# Shaping a nanobody against a glutamine amidotransferase

A surface that mixes acidic and nonpolar side chains poses two problems at once. A binder must cover the nonpolar patches closely enough to displace water, yet avoid burying a carboxylate without a partner. Here a 117-residue nanobody meets such a surface on a glutamine amidotransferase from Sporosarcina. All structures and changes in binding described here are computed, not measured.

Target sequence: MKPLIGITSDLDPNGETLVQSNYSRAILRAGGLPVVLPAGIEDINEICSRLDGLLLTGGGDVNPLVYGEEPHQEIGRLSPERDEMELALTKCMTDKDKPVLGICRGHQVLNVSFGGTLHQHIYSKLSAELVQHNQQAEREFATHSVDVIEGSKLAGFAGASEVQVNSLHLQAVNVVKAPLVVTAVAKDGVIEALESTEHRFVMGVQWHPEALMNRNDPTSLNLFKHFIEAAGQAY

Starting nanobody: QVQLQESGGGLVEAGGSLRLSCLGSGLSSSLILMGWFRQAPGKEREFVASIFRNQAYTNYADSVKGRFTISRDNAKNTVYLQMSSLKPEDTAVYYCAGYGPSSPLVWGQGTQVTVSS

Backbone model:
């Protein structure tokens, strides 16, 4: 039976539930069964018990109050219902050692769920010597490199110590707390990937591998394959 | 439309305890994320603690971990900060803050906490 993968979604200003179809297509291609979760579900334990894995998707900014900061004037659109639901659901899934993959915003939510922090707006808060992290090319194209930490799951999926990635973000991970460790960094020092040393599969990536799969990126294919395999290992 | 009102501040001796309350009104049932900040004279405002409406996630500043506990009674629209093992450096005006439906962050008026040595 295909593992059931919950996919978090956005709520737009008009009140519509939105998620890029690339996420569900990536899950289907890897052999999982995707279900879209609307923002604001209160029955966290019930959802958590029924899911085999959780995919935290991209979107707007995480509310800085969650990690103890007042909002910077350049903070983008906040989604408090997403913050509340996704942090609680991530905790429930990881407490049960169920697989979690965080992508872009989801990578940031994963970090915050373990007590870490974010840079609220990298171009306002960090040196002006950054690479472009909000690319002008279509999301299917890789535009910059990241250095991958030897021995990580990501290094195994990539088969290399450097990976070309796409980039569509203005927030980034800042403080990382155990059991999460940094597993990829851009040339400018921006943290691009995380994984847990204590869970079967808990990983975050700052780029969009679901879009890179449209061009058969082997690292992205392996990432989703192993995520779904972990979700299928129920016992 | 959302309004926050702190109470429970006062004078307490070092090592003592104090419980702050923050009452929300207006559309307070939509206050999804609430927290406490504090500001000592001549210093920047600093984060103390935060809690979600579902109470599944809390966060604390390192300086207060193990001494302060944030909690929330949704039926009373109230957030609490239980402070114990108080130190003179905890002396500050404590502000309740919350994320409301009509603005990104709503502040209360503040309540003074003074810890005497």
């Amino acid at each position: 039976m295909k593992p059931l993968i919950g996919i978090t979604s956005d709520l737009d200003p008009n009140g519509e539930t939105l998620v890029q179809s690339n996420y569900s297509r990536a899950i289907l291609r890897a052999g999982g069964l995707p279900v879209v979760l609307p923002a604001g579900i209160e029955d966290i334990n019930e959802i958590c018990s029924r899911l085999d894995g959780l995919l935290l998707t991209g979107g707007g900014d995480v509310n800085p109050l969650v990690y103890g900061e007042e909002p910077h004037q350049e903070i983008g659109r906040l989604s408090p219902e997403r913050d509340e639901m996704e942090l609680a659901l991530t905790k429930c899934m990881t407490d049960k050692d169920k697989p979690v993959l965080g992508i872009c915003r989801g990578h940031q939510v994963l970090n915050v769920s373990f007590g870490g922090t974010l840079h609220q707006h990298i171009y306002s808060k960090l040196s002006a010597e950054l690479v472009q992290h909000n690319q002008q090319a279509e999301r299917e194209f890789a535009t910059h490199s990241v250095d991958v930490i030897e021995g990580s799951k990501l290094a195994g999926f990539a088969g290399a110590s450097e990976v070309q990635v796409n980039s569509l973000h203005l927030q980034a991970v800042n403080v990382v707390k155990a059991p999460l460790v940094v597993t990829a960094v851009a040339k400018d020092g921006v943290i691009e990937a995380l994984e847990s040393t204590e869970h079967r599969f808990v990983m975050g990536v700052q780029w969009h591998p679901e879009a890179l799969m449209n061009r058969n990126d082997p690292t992205s294919l392996n990432l989703f394959k192993h995520f779904i395999e972990a979700a299928g290992q129920a016992y | 439309q959302v309004q926050l009102q702190e109470s429970g501040g006062g004078l307490v001796e070092a090592g003592g305890s104090l419980r702050l309350s923050c009452l929300g009104s207006g559309l307070s049932s939509s206050l999804i994320l609430m927290g406490w900040f504090r500001q000592a004279p001549g210093k920047e405002r600093e984060f103390v603690a935060s809690i979600f409406r579902n109470q599944a996630y809390t966060n604390y500043a390192d300086s207060v971990k193990g001494r302060f506990t944030i909690s929330r009674d949704n039926a009373k629209n109230t957030v609490y900060l239980q402070m114990s093992s108080l130190k003179p450096e905890d002396t500050a005006v404590y502000y309740c803050a919350g994320y409301g439906p009509s603005s990104p962050l709503v502040w209360g008026q503040g309540t003074q906490v003074t810890v005497s040595s």

Residues are numbered sequentially along each chain, without an antibody numbering scheme. Substitutions are always in the binder, and each design is compared with the baseline, the best sequence so far. The starting nanobody cannot be placed reliably on the target, so its contacts are unknown.

## I32N/F52Y

This design puts an amide at I32 in CDR1 and adds a hydroxyl to F52 in CDR2. The predicted result is reduced binding. Both positions become more polar, but no dependable pose emerges to show why that matters.

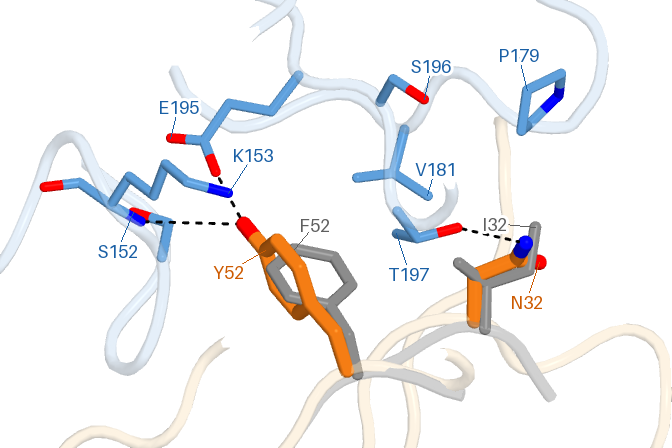
I32N/F52Y near target K153, P179 and E195, with the old binder overlaid on the new pose, old side chains gray, new ones orange and target residues blue. Each close-up shows one of several predicted models, with close polar atoms joined by dashes; the text follows the consensus of the predictions, so the two can differ.

## F52Y/R53G

Here tyrosine at 52 accompanies removal of the neighboring arginine side chain. Under F52Y/R53G, the interface is expected to weaken. Glycine gives up a charge and loosens CDR2, although the uncertain placement leaves the cause open.

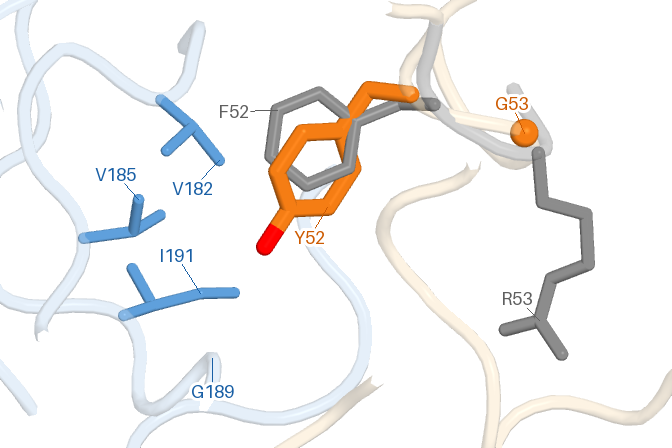
F52Y/R53G near target V182, V185 and I191, with the old binder overlaid on the new pose.

## I32V/F52I

I32 is shortened and the F52 ring becomes a branched chain, keeping both nonpolar. The change decreases predicted affinity. Again there are no trustworthy contacts to interpret.

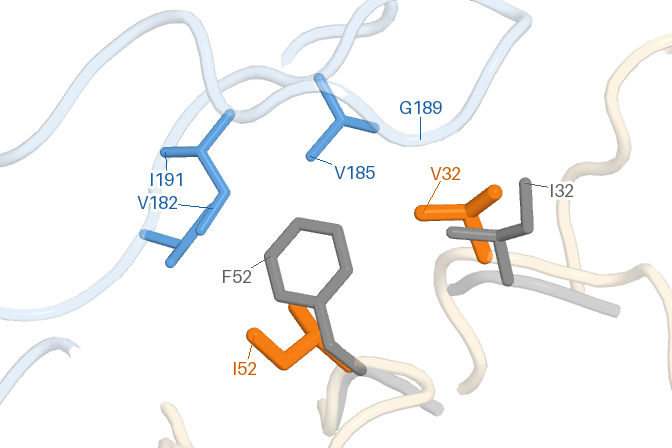
I32V/F52I near target V182, G189 and I191, with the old binder overlaid on the new pose.

## I32T/L33H

Adjacent aliphatic residues in CDR1 become polar. The prediction is poorer binding. Lost nonpolar surface could be responsible, but the binding mode remains unresolved.

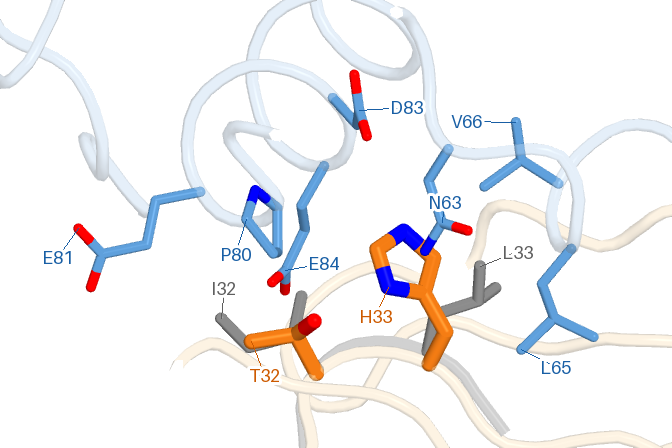
I32T/L33H with target L65, V66, P80 and E84.

## F52K/A56W

CDR2 trades its ring at 52 for a positive charge and gains a bulky indole at 56. The modelled interface becomes weaker. No convincing arrangement appears, and the starting sequence remains the baseline.

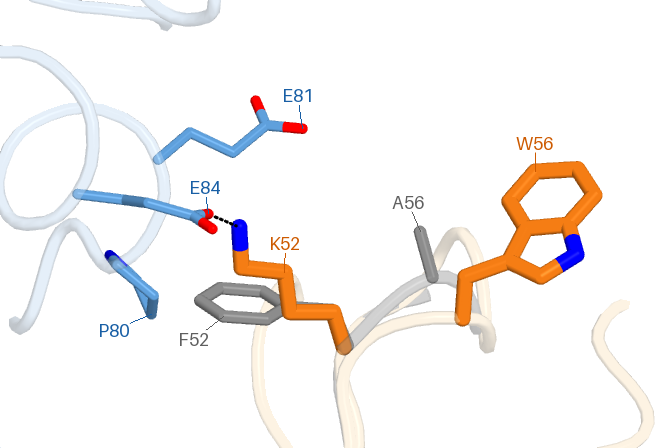
F52K/A56W near target P80, E81 and E84, with the old binder overlaid on the new pose.

## L33I/Y57F

This design moves the branch point of L33 in CDR1 and removes the hydroxyl from Y57 in CDR2. The pair increases predicted affinity and becomes the baseline.

A credible pose now appears, with I33 against target L65 and V66, and F57 against target L87 and S113. Isoleucine may fit its nonpolar patch more closely, while phenylalanine has no hydroxyl to strip of water on burial. Because they arrive together, neither can be credited alone.

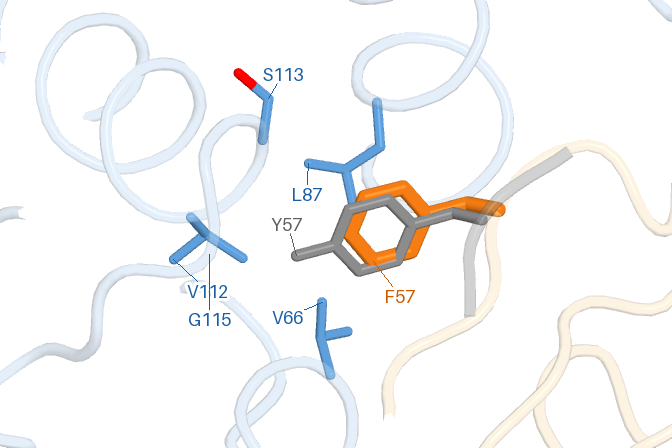
Y57F with target V66, L87, V112 and S113.

## I32V/Y99F

In the baseline, I32 rests against target P80, E81 and E84, and Y99 in CDR3 against target N63, L78 and P80. Trimming both is predicted to leave binding about the same.

V32 loses target E81 and F99 loses target N63, but both keep their other neighbors. The lost contacts seem to contribute little. Neither substitution is retained.

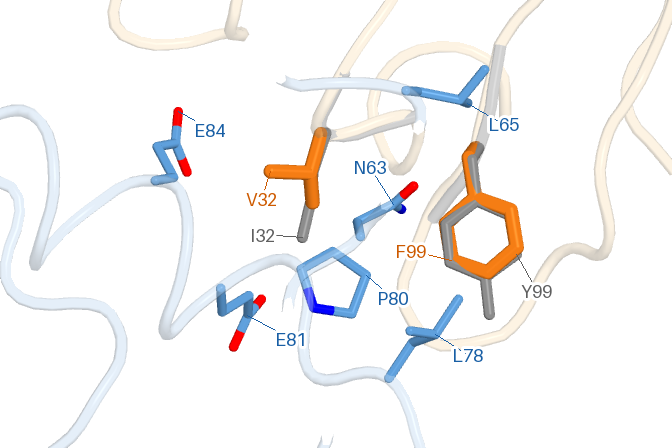
I32V/Y99F with target N63, L78, P80 and E84.

## F52N/Y99M

F52 lies against target V66, D83, E84 and L87, while Y99 meets target N63, L78 and P80. With both rings replaced, the interface is expected to become far weaker.

The pose is no longer reliable. A small amide probably cannot cover the target's valine and leucine as a phenyl ring does, though methionine at 99 may also contribute.

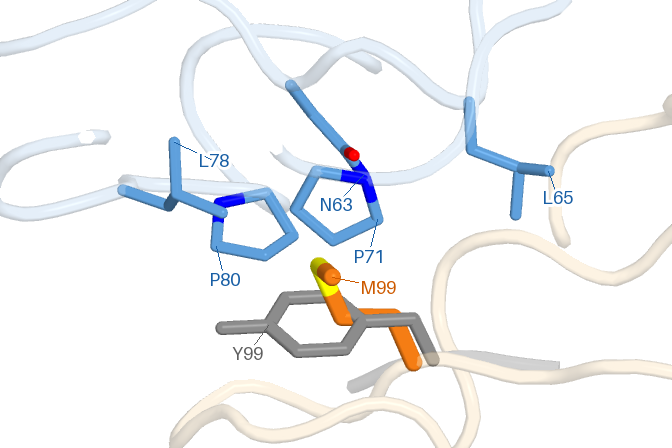
Y99M with target N63, L65, L78 and P80.

## N59K/Y99N

N59 in CDR2 hydrogen-bonds to the backbone of target V66, and Y99 touches target N63, L78 and P80. Substituting lysine and asparagine does not appreciably alter predicted affinity.

K59 reaches target Y67 and hydrogen-bonds to the backbone of target G115, but approaches the like charge of target K177. N99 exchanges ring packing for a hydrogen bond to target N63. Gains and losses may cancel, and the baseline stands. The pose survives without a ring at 99, which casts more suspicion on F52N in the preceding design.

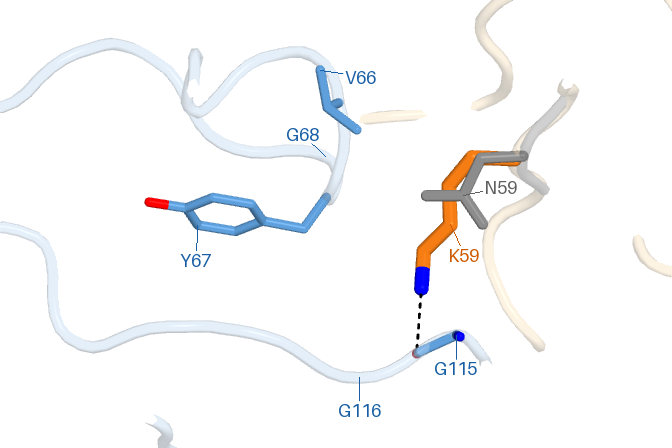
N59K with target V66, Y67 and G115.

## I32Y/F52Y

I32 and F52 occupy adjoining patches, the first on target P80, E81 and E84, the second on target V66, D83, E84 and L87. With tyrosine at both, the prediction is a large loss of binding.

The nanobody loses its defined placement. A ring at 32 may crowd the interface, and a hydroxyl at 52 may be buried without a suitable partner.

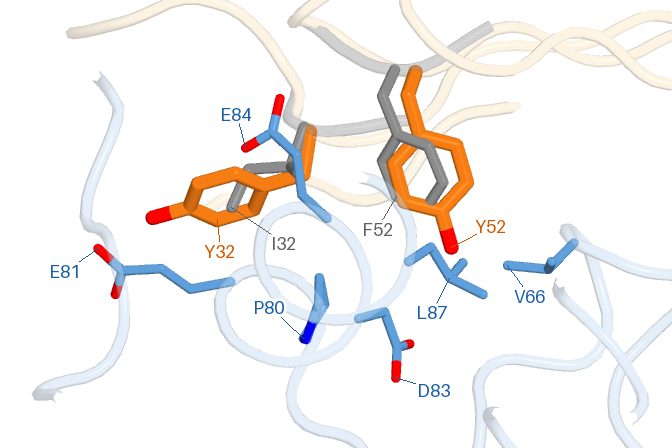
I32Y/F52Y with target V66, P80, E84 and L87.

## I32V/P101A

Shortening I32, which touches target P80, E81 and E84, is now paired with replacing P101, a CDR3 residue resting on target P80. The computed interface becomes stronger, and both substitutions join the baseline.

V32 keeps the isoleucine's neighbors, while A101 meets target E81. Elsewhere, binder R53 gains a salt bridge to target E81, framework F47 reaches target L65, and F57 reaches target V66, although Y99 slips off target P80. Removing proline's constraint may let the loops settle differently. I32V brought no gain alongside Y99F, which points toward P101A or the combination, but neither is tested alone.

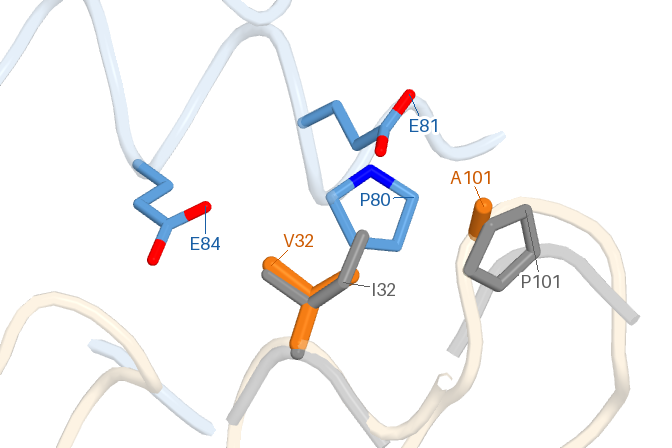
I32V/P101A with target P80, E81 and E84.

## I33T/F57I

I33 covers target L65 and V66, and F57 now spans target V66, L87, V112 and S113. Changing them to threonine and isoleucine sharply decreases predicted affinity.

No dependable pose remains. Threonine keeps the branching but brings a hydroxyl to a nonpolar patch, while isoleucine lacks the breadth of a ring. Either could undermine the hydrophobic center of the interface.

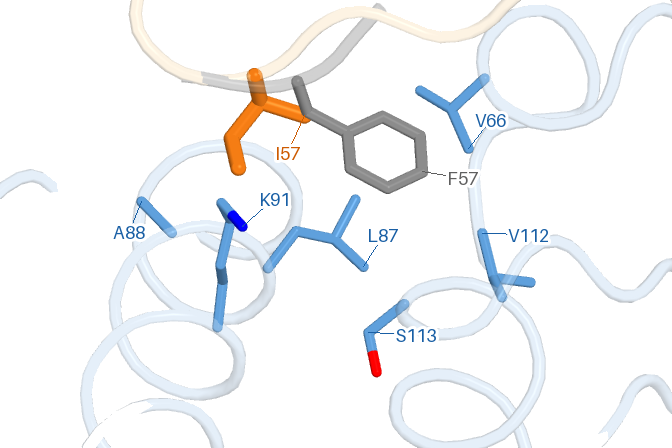
F57I with target V66, L87, V112 and S113.

## F52Y/R53H

Beside F52 and its patch around target V66 and L87, R53 forms salt bridges with target E81 and E84, and its backbone hydrogen-bonds to that E84. With tyrosine and histidine in their places, the prediction is much poorer binding.

The placement becomes uncertain. Histidine is shorter than arginine and mostly uncharged at neutral pH, so it is unlikely to bridge the glutamates. Its effect cannot be separated from that of the tyrosine.

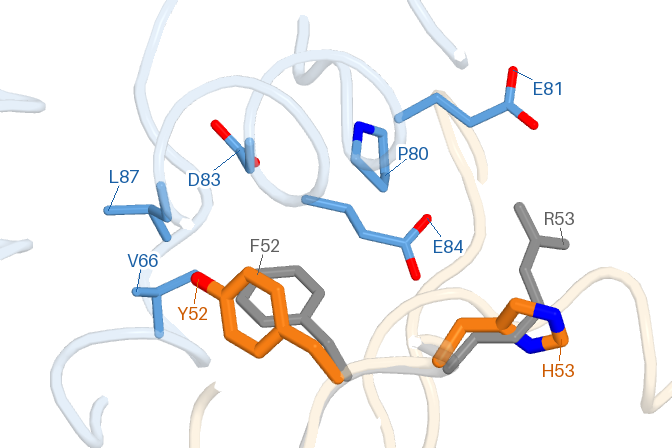
F52Y/R53H overlaid on the earlier pose, with target V66, E81, E84 and L87.

## F52L/N54Q

F52 contacts target V66, D83, E84 and L87, while N54 leans on target E84 and hydrogen-bonds to it through the binder backbone. Under F52L/N54Q, the interface is expected to weaken greatly.

The model no longer settles on a pose. Leucine preserves hydrophobicity but not a flat face, and the longer glutamine could disturb the CDR2 turn.

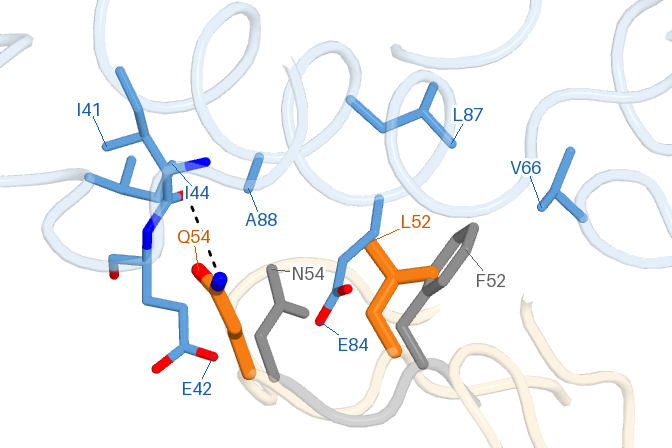
F52L/N54Q with target V66, E84, L87 and A88.

## S50Q/F52Y

S50, at the base of CDR2, sits against target L65, near where F52 meets target V66 and L87. Enlarging both binder residues severely lowers predicted affinity.

The binding mode is again unclear. Glutamine may not fit the space that serine occupies. However, every design containing F52Y has fared worse, so the hydroxyl is an equally reasonable suspect.

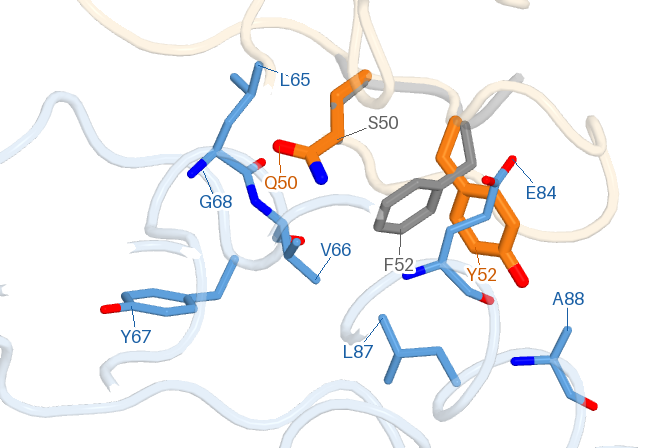
S50Q/F52Y overlaid on the earlier pose, with target L65, V66 and L87.

## F52L/Y99K

Leucine replaces F52 over target V66, D83, E84 and L87, and lysine replaces Y99, which now touches target N63, L65 and L78. The computed outcome is a steep drop in binding.

No reliable contacts survive. A charge beside the target's leucines may be costly, but the loss of the phenyl ring, shared with F52L/N54Q, is the simpler explanation.

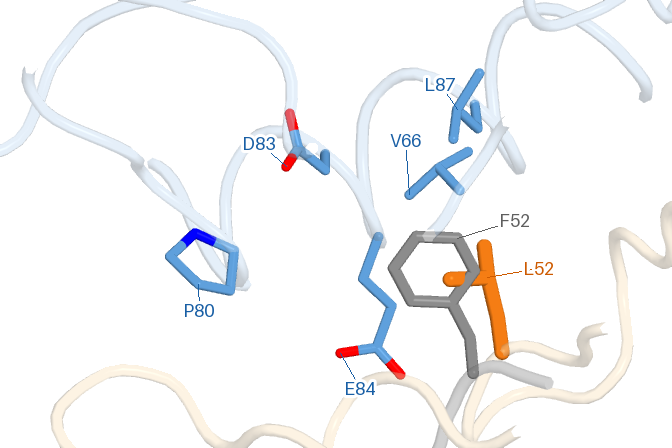
F52L with target V66, D83, E84 and L87.

## T58I/S102R

Neither T58 in CDR2 nor S102 in CDR3 makes a persistent contact with the target. With isoleucine and arginine there, the modelled interface becomes stronger, and both substitutions are kept.

R102 lies along target P13 and hydrogen-bonds to its backbone, while binder Y99 regains target P80. Arginine's reach plausibly extends the interface to a loop that serine misses. I58 still makes no lasting contact, though an indirect contribution cannot be excluded.

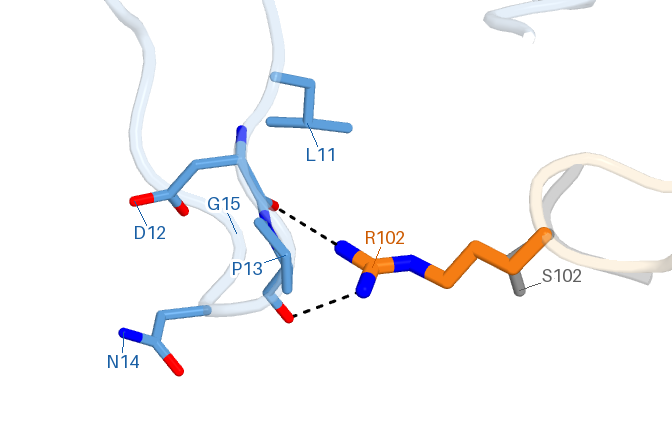
S102R with target D12, P13 and N14.

## The resulting nanobody

The best design carries I32V/L33I/Y57F/T58I/P101A/S102R. Its predicted binding is far better than that of the start, although the modelled interface is only moderately confident.

Final sequence: QVQLQESGGGLVEAGGSLRLSCLGSGLSSSLVIMGWFRQAPGKEREFVASIFRNQAFINYADSVKGRFTISRDNAKNTVYLQMSSLKPEDTAVYYCAGYGARSPLVWGQGTQVTVSS

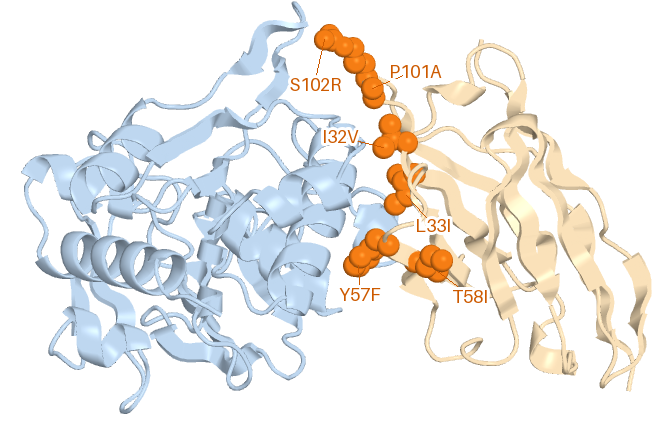
The whole complex, with the target pale blue, the binder pale orange and side chains that differ from the start as orange spheres.

## What this target wants

The predictions favor nonpolar coverage of target L65, V66, L87 and V112, supplied by isoleucine at binder position 33 and phenylalanines at 52 and 57, with framework F37 and F47 alongside. Every design that replaces F52 fares worse, whether the replacement is aromatic, aliphatic, polar or charged. Each also carries another substitution, so the case rests on repetition.

Around this center, the modelled binder meets acidic residues with arginines: R53 pairs with target E81 and E84, and framework R45 with target E70. Binder N54 hydrogen-bonds to target E84, while S50 and N59 engage the backbone of target L65 and V66. The favored design also has a compact aliphatic residue at 32, alanine at 101, and an arginine at 102 that reaches target P13. Position 99 appears more forgiving, accepting phenylalanine or asparagine in the combinations tried.

The predictions argue against polar residues at 33, loss of the rings at 52 or 57, loss of the charge at 53, and extra bulk at 32 or 50, although each comes from a paired change. Positive charge near target K177, which binder K65 already approaches, also deserves caution.